The target is primosomal replication protein N (PriB), a bacterial protein that helps restart stalled DNA replication. Its binding site is a stretch of β-strands and neighbouring loops, with hydrophobic side chains lying among charged ones. The binder is an antibody Fv. Every structure and binding outcome described here is predicted by computation, and none has been measured.

Target sequence: MGQNQLLLSGQLVELEPRRLTPAGVPVVAGILRHESRQLESGLDRDVLCEVPVVAVGDMAKMLEIVKPGTKIVVNGFVAARNKRSRTLVLHIQTLSILEGNENGFQTETS

Starting Fv: VH: QVQLVQSGAEVKKPGSSVKVSCKASGGSFSDYYIHWVRQAPGQGLEWIGRISLYSGLTNYNQKFKGRATITADKSTSTAYMELSSLRSEDTAVYYCARTEAGRPFALDYWGQGTLVTVSS VL: QIQLTQSPSSLSASVGDRVTITCSASSSGWSTYWYQQKPGKAPKAWIYYASNLFSGVPSRFSGSGSGTDYTLTISSLQPEDFATYYCQQRDGLFVTFGGGTKVEIK

In silico complex, binder last:
């Protein structure tokens, strides 16, 4: 079996409202803006990219309540957007919020 | 109030290039995306691409890949769209429009449009 | 890329008529948006997320739909509503517009 796991942090710059599959499964899509400085072949480089993300089922319910603009960390797998596309989408399996006193999947409690 | 002001109309010959500007104004600093949309006479809207004024990241409609170049000057809040190798079918009104990161997506503010006429 | 088909491409109607415009996508995309454009003017944002009216849009306008099929409805057409209406969808980082529906006075 092939491995396919991506850990990525970024700002949730766009978040679409929940929609349903024909089977009634919730789906939420968004765009994650990633910025970092990486060591590659002994040299530092700036990395800046925007990655389409999607969450399905229970994870969709978790993503839909995240306020757009929030910084998050996601773990998931990469897949093509559809059979006709070479555009990749990150399918979120876990999500943590980083803004302020972030505690995993929680927003701050009052 | 947010305003997008575009450069004036241009008449171009086939094979040349055009560069249209779009200056964003209206108060506080924001994380904008500037989108470019064109409309040929009597035709519908066609999305060309976008740029983040915050980061400079771009995305293009594949139809325009290799011909369109979208840039921005963050210090003047101005975006530019350059279209090369012009043809008569590139005659259109070119609009810029804005979306804002962290808000519901919508092209909610539009420039006045720039007519580009390509004729031999 | 998603392709959007609007129907009809044009229609003629009288003041007071109920008007329905449809937008069909080749595949399920992200949210659907609607824009109104009058001749010689830039488009105006009209409806977002399929059914939410932008500020200043009259309550006689409504939107509905899900999946691949969406509608814009004008319950009682007014003189200021004669315009071209465009649907728009997202597909990840990309934006697609429908071909437009021109609403003309009969």
């Amino acid at each position: 079996m092939g491995q396919n796991q991506l850990l990525l942090s970024g700002q949730l710059v766009e978040l679409e409202p929940r929609r349903l599959t024909p089977a009634g499964v919730p789906v939420v899509a968004g765009i994650l803006r990633h910025e970092s400085r990486q060591l590659e072949s002994g040299l530092d480089r700036d990395v800046l990219c925007e990655v389409p993300v999607v969450a399905v089922g229970d994870m969709a319910k978790m993503l839909e309540i995240v306020k757009p603009g929030t910084k998050i960390v996601v773990n998931g797998f990469v897949a093509a957007r559809n059979k006709r596309s070479r555009t990749l989408v990150l399918h979120i399996q876990t999500l943590s919020i980083l803004e302020g006193n972030e505690n995993g999947f929680q927003t701050e409690t009052s | 109030q947010v305003q997008l002001v575009q450069s004036g109309a241009e008449v171009k010959k086939p094979g040349s290039s055009v560069k249209v500007s779009c200056k964003a104004s209206g108060g506080s600093f924001s994380d904008y995306y500037i989108h470019w949309v064109r409309q040929a006479p009597g035709q519908g809207l066609e999305w060309i691409g976008r740029i983040s004024l915050y980061s400079g990241l771009t995305n293009y409609n594949q139809k325009f890949k290799g011909r369109a170049t979208i840039t921005a000057d963050k210090s003047t809040s101005t975006a530019y769209m350059e279209l090369s190798s012009l043809r008569s079918e590139d005659t259109a009104v070119y609009y810029c429009a804005r979306t804002e990161a962290g808000r519901p997506f919508a092209l909610d503010y539009w420039g006045q449009g720039t007519l580009v006429t390509v004729s031999s | 890329q998603i392709q959007l088909t609007q129907s009809p491409s044009s229609l003629s109607a009288s003041v007071g008529d109920r008007v329905t415009i449809t937008c069909s996508a080749s595949s399920s995309g992200w949210s659907t948006y609607w824009y109104q454009q009058k001749p010689g003017k830039a488009p105006k944002a009209w409806i977002y997320y399929a059914s939410n009216l932008f500020s200043g849009v009259p309550s006689r306008f409504s939107g509905s739909g899900s999946g691949t099929d969406y509608t814009l409805t004008i319950s009682s057409l007014q003189p200021e509503d004669f315009a071209t209406y465009y649907c728009q969808q997202r597909d990840g980082l990309f934006v697609t517009f429908g071909g437009g529906t021109k609403v003309e006075i009969k």

Antibody residues are marked HC or LC for the heavy or light chain and numbered sequentially along each, while unmarked residues belong to the target. In the starting model, HC R50 and LC R90 engage the acidic group of E14, E16 and E50, while HC D31 pairs with R33 and LC D91 with R81. LC W30 and LC L93 lie against the surface around I31, and HC L57 covers L48 to E50.

The first mutant, HC F105→D/LC G92→F, comes out far behind the start in the prediction. Originally, HC F105 in CDR-H3 grazes E14 and E16, and LC G92 in CDR-L3 just reaches I31. The mutant cannot be placed reliably on the target. An aspartate may be repelled by the two glutamates, or a ring may not fit where glycine sat, but the effects cannot be separated. The start remains the working design.

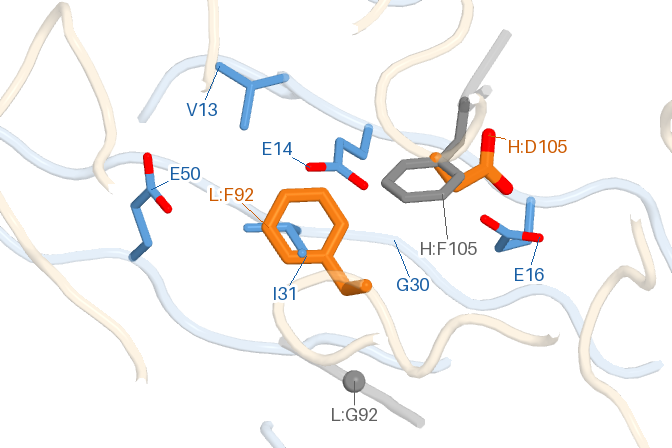
LC G92→F/HC F105→D is laid onto the earlier pose near E14, E16 and I31, with old side chains gray, new ones orange and target residues blue. Only one of the repeated predictions is pictured each time, with dashes for its possible hydrogen bonds; the text follows the consensus of the predictions, so the two can differ.

LC R90→K, in CDR-L3, is predicted to strengthen binding. Arginine forms salt bridges with both E14 and E16, whereas lysine keeps only the one to E14, and LC W30 gains contact with P52. The slimmer cation may leave the tryptophan room to settle while still answering the target's negative charge. The swap enters the working design.

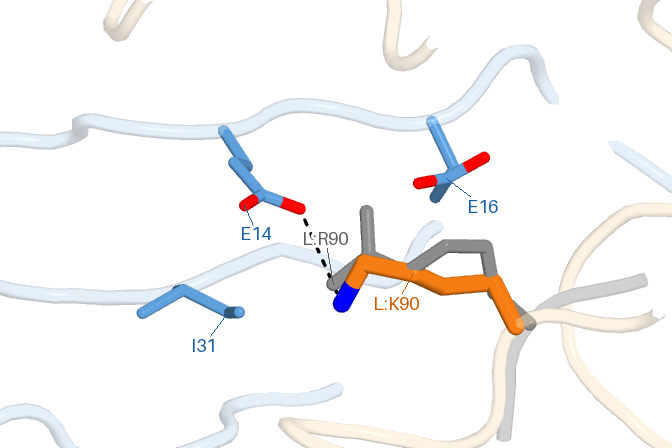
LC R90→K is shown with E14, E16 and I31.

HC F105→Q/LC L93→F comes out ahead in the prediction. The glutamine rests against E14, which the old ring only brushed, and a neutral amide plausibly suits this acidic neighbourhood. LC F93 covers I31, E50 and P52 as leucine did, but with a broader face. Elsewhere, HC Y54 gains packing against R33 and a hydrogen bond to E35. Neither swap can take the credit alone, and both are carried forward.

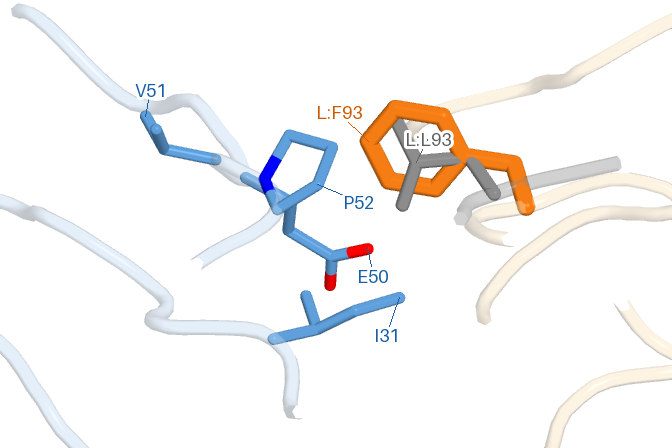
LC L93→F is shown beside I31, E50, V51 and P52.

In CDR-L1, LC S31→K is predicted to be severely damaging. The serine hydrogen-bonds to E16, and with lysine in its place no convincing complex emerges. A positive charge beside a glutamate looks attractive, but lysine is probably too long for a spot where a short hydroxyl already reaches its partner. Serine stays.

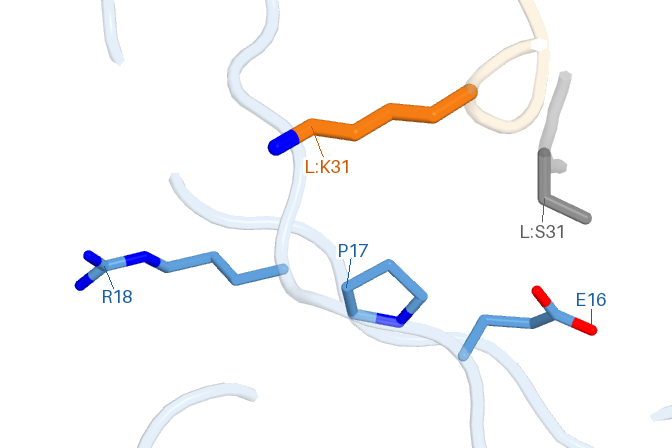
LC S31→K is overlaid on the earlier pose beside E16, P17 and R18.

The mutant HC L57→F/HC Q105→Y falls far behind the working design in the prediction. HC L57, in CDR-H2, lies along L48, C49 and E50, and HC Q105 meets E14. With aromatic rings at both positions, the binding mode becomes uncertain. Either ring could crowd a contact that is already close, and neither is kept.

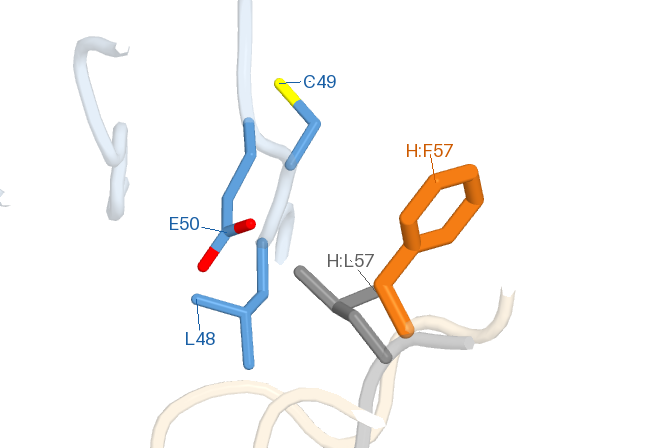
HC L57→F is superimposed on the earlier pose with L48, C49 and E50.

LC W30→Y is predicted to weaken binding greatly. This CDR-L1 tryptophan spreads over E16, A29, G30, I31 and P52, while the tyrosine mutant finds no dependable placement. Alanine and glycine leave a shallow surface well suited to a wide, flat indole, and a single ring tipped with a hydroxyl probably covers it poorly.

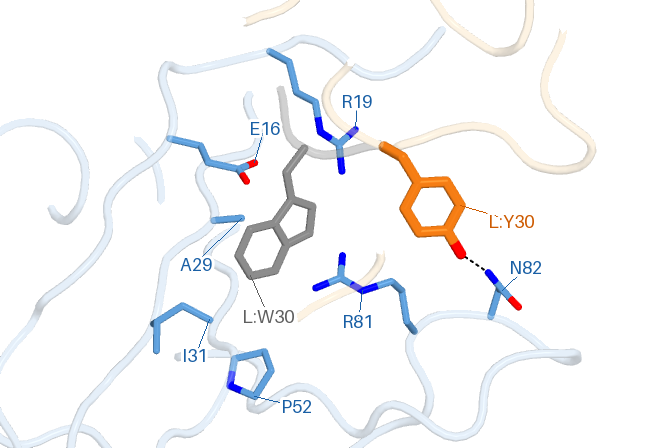
LC W30→Y is shown among E16, R19, A29, I31 and P52.

Histidine at the same position, LC W30→H, also comes out far behind in the prediction. The broad contact around A29 and G30 again gives way to an unreliable model. Imidazole is smaller and more polar than indole, which suggests that a ring with a hydrogen-bonding nitrogen is not sufficient here. The working design keeps its tryptophan.

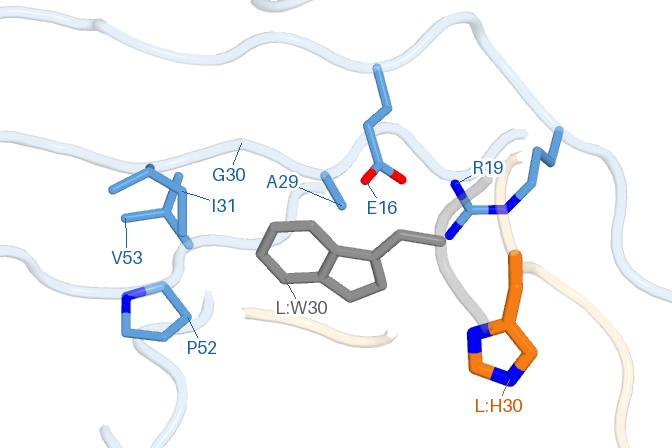
LC W30→H is shown with E16, A29, G30, I31 and P52.

HC Q105→Y/LC F93→L is predicted to be strongly damaging. Tyrosine only skims E14, where glutamine sat closely, and the restored leucine still meets I31, E50 and P52. HC Y54 loses its hydrogen bond to E35 and LC W30 its contact with I31, although LC S31 gains a backbone hydrogen bond to E16. The result supports keeping HC Q105 and LC F93 together, without showing which matters more.

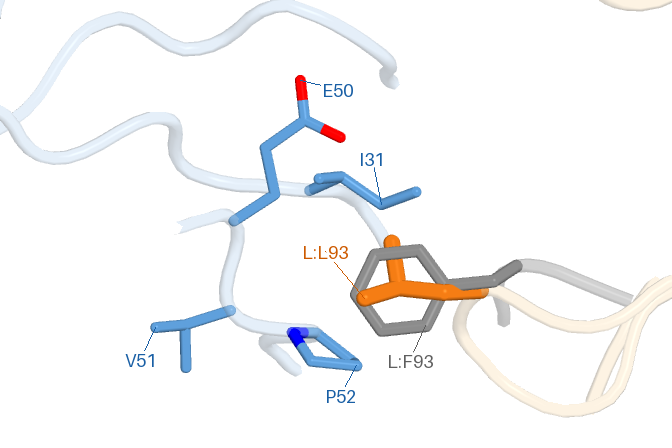
LC F93→L is shown against I31, E50, V51 and P52.

With HC S52→Y/LC D91→A, predicted binding weakens sharply. HC S52 in CDR-H2 lies at the edge of R33, and LC D91 in CDR-L3 forms the salt bridge to R81. The mutant yields no trustworthy arrangement. Alanine cannot supply the charge pair, and tyrosine may be too bulky for the serine's place, so either swap could be responsible. Both are set aside.

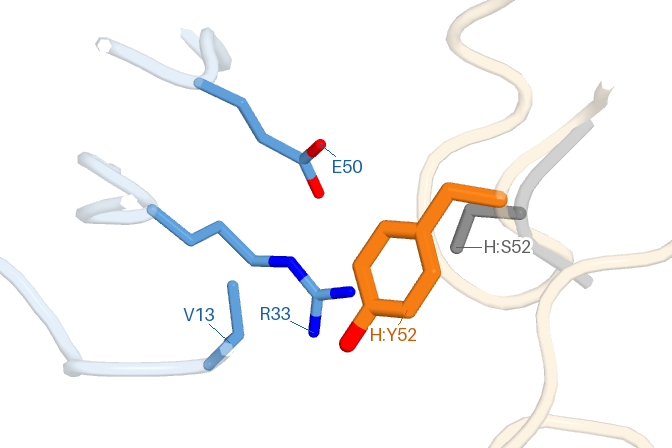
HC S52→Y is laid onto the earlier pose near V13, R33 and E50.

Two neighbouring swaps in CDR-H1, HC S28→T/HC F29→N, are predicted to be advantageous. Neither original residue has a lasting contact with the target. Afterwards, HC T28 lightly touches T107 and E108, and HC N29 the target's F105 and T107, all in its C-terminal tail. Small polar residues may help the loop lie alongside that tail, though such faint contacts do not fully explain the gain. Both join the working design.

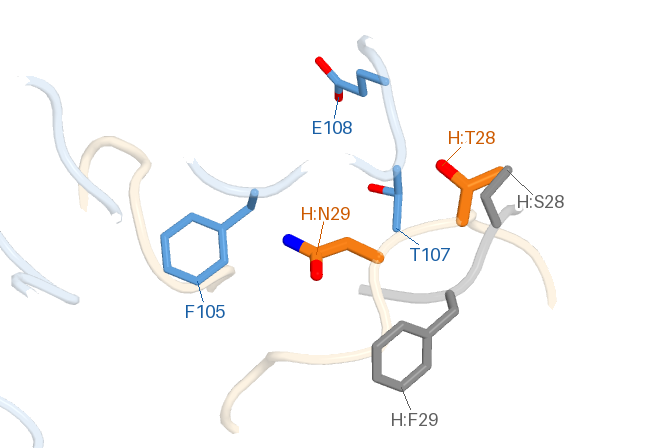
HC S28→T/HC F29→N is shown with the target's F105, T107 and E108.

HC A101→F, in CDR-H3, comes out far behind in the prediction. In the working design the alanine sits against the target's F105. Phenylalanine instead reaches Q11, V13, R33 and G69, and the Fv shifts. HC Y33 picks up V13, and LC Y33 and LC Y49 hydrogen-bond to E14, but HC R50 loses its salt bridge to E14, HC L57 leaves E50, and HC D31 leaves the target's F105. The ring appears to win its own contacts by displacing more useful ones, and alanine is retained.

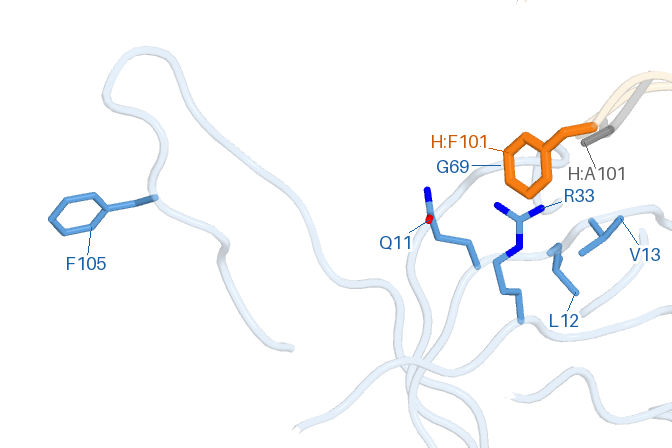
HC A101→F is shown amid the target's Q11, V13, R33, G69 and F105.

A large loss of binding is predicted for LC W30→M/LC K90→H. The swaps replace both the indole over A29, G30 and I31 and the lysine paired with E14, and the resulting complex is poorly defined. Methionine offers no flat face, and histidine is mostly uncharged at neutral pH, so each is a plausible cause. Neither is adopted.

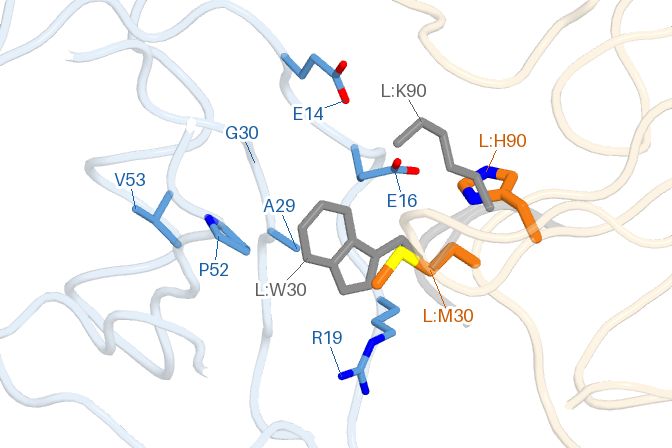
LC W30→M/LC K90→H is shown near E14, E16, A29, G30 and P52.

HC N29→S/HC A101→N comes out behind in the prediction. Serine gives up the asparagine's light touch on the tail, and HC N101 lies against V13, whereas alanine met the target's F105. HC D31 loses that phenylalanine too. Together these changes suggest a looser hold on the tail, though the share of each swap is unknown. The working design is unchanged.

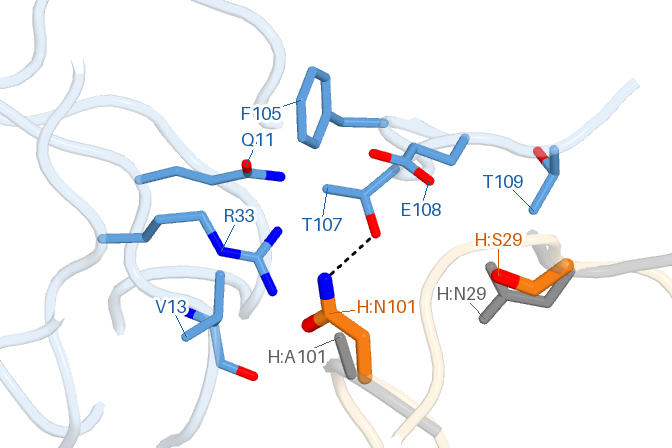
HC N29→S/HC A101→N is shown with the target's V13, R33, F105 and T107.

LC W30→F is predicted to weaken binding, though not drastically. Phenylalanine gives up the tryptophan's packing against E16, A29, G30, I31 and P52 and merely grazes R19, while LC D91 adds packing against R81. Even a wholly nonpolar ring falls short, which points to the size and shape of the indole as what this surface favors. Tryptophan is kept.

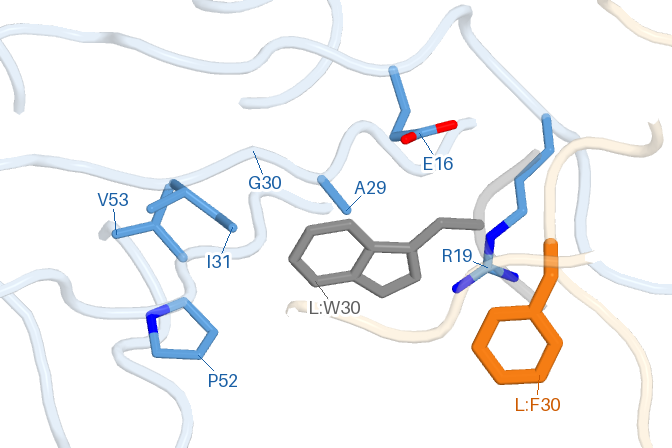
LC W30→F is shown beside E16, R19, A29, G30, I31 and P52.

Back in CDR-H1, HC T28→Y is predicted to be highly damaging. Threonine brushes T107 and E108, but tyrosine finds no consistent partner and the Fv moves on the target. HC Y33 loses its hydrogen bond to R33 and HC L57 its packing against L48 and E50, while HC S52 gains a hydrogen bond to E50. The local contacts do not explain why a peripheral swap reaches so far. Threonine remains.

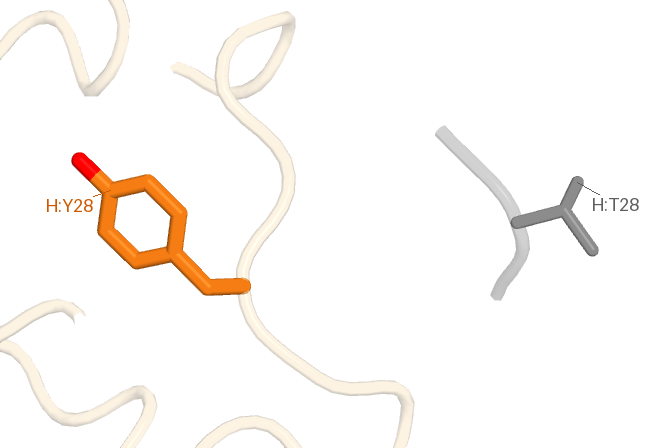
HC T28→Y is shown with the old binder laid onto the new pose and no target residue near enough to draw.

HC D31→Y/LC D91→E lands far behind in the prediction. HC D31, in CDR-H1, pairs with R33 and rests against the target's F105, and LC D91 pairs with R81. The mutant has no well-supported position on the target. Tyrosine removes one charge, while glutamate keeps the other but extends it by a carbon. The first is the harsher change chemically, yet the second cannot be assumed harmless, and both are dropped.

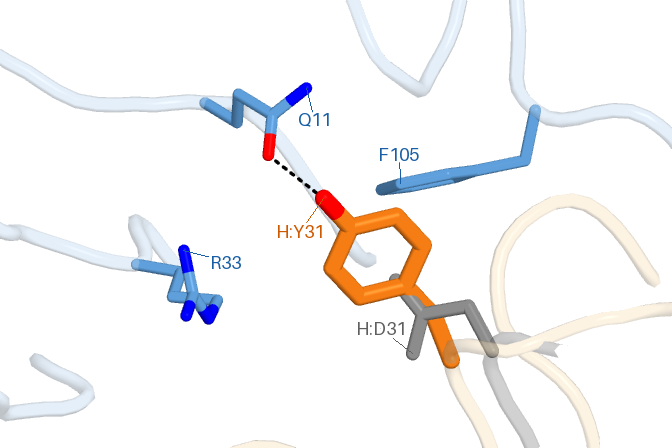
HC D31→Y is shown with the target's Q11, R33 and F105.

The best design overall carries HC S28→T/HC F29→N/HC F105→Q/LC R90→K/LC L93→F. It comes out far ahead of the start in the prediction, and its interface is modelled with confidence.

Final Fv: VH: QVQLVQSGAEVKKPGSSVKVSCKASGGTNSDYYIHWVRQAPGQGLEWIGRISLYSGLTNYNQKFKGRATITADKSTSTAYMELSSLRSEDTAVYYCARTEAGRPQALDYWGQGTLVTVSS VL: QIQLTQSPSSLSASVGDRVTITCSASSSGWSTYWYQQKPGKAPKAWIYYASNLFSGVPSRFSGSGSGTDYTLTISSLQPEDFATYYCQQKDGFFVTFGGGTKVEIK

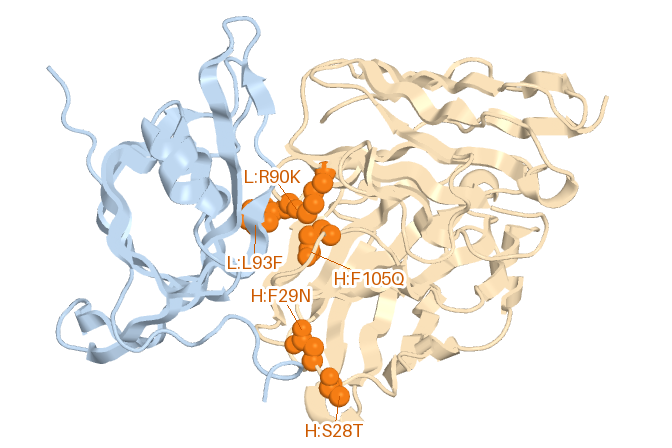
The whole final complex is shown with the target pale blue, the binder pale orange and the side chains that differ from the start as orange spheres.

For this target, the predictions favor broad hydrophobic cover surrounded by well-fitted polar partners. The clearest preference is for tryptophan at LC 30, spanning A29, G30, I31 and P52. Beside it, LC F93 covers I31, E50 and P52, and HC L57 follows L48 to E50. The acidic residues are met by lysine in preference to arginine at LC 90, a short hydroxyl at LC 31 and a neutral amide at HC 105, along with HC R50, HC Y33 and HC Y54, which are never varied. Aspartates at HC 31 and LC 91 answer R33 and R81. Near the tail, the favored residues are compact: alanine at HC 101, next to the backbone hydrogen bond from HC G102 to V13, and threonine and asparagine at HC 28 and HC 29.

The swaps that the predictions disfavor on their own are smaller rings at LC 30, lysine at LC 31, phenylalanine at HC 101 and tyrosine at HC 28. Paired swaps add more tentative warnings against aspartate or tyrosine at HC 105, added bulk at HC 52, HC 57 or LC 92, and changes to either arginine-facing aspartate. Across the site, predicted binding favors side chains that fit without disturbing their neighbours over those that simply bring more charge or more surface.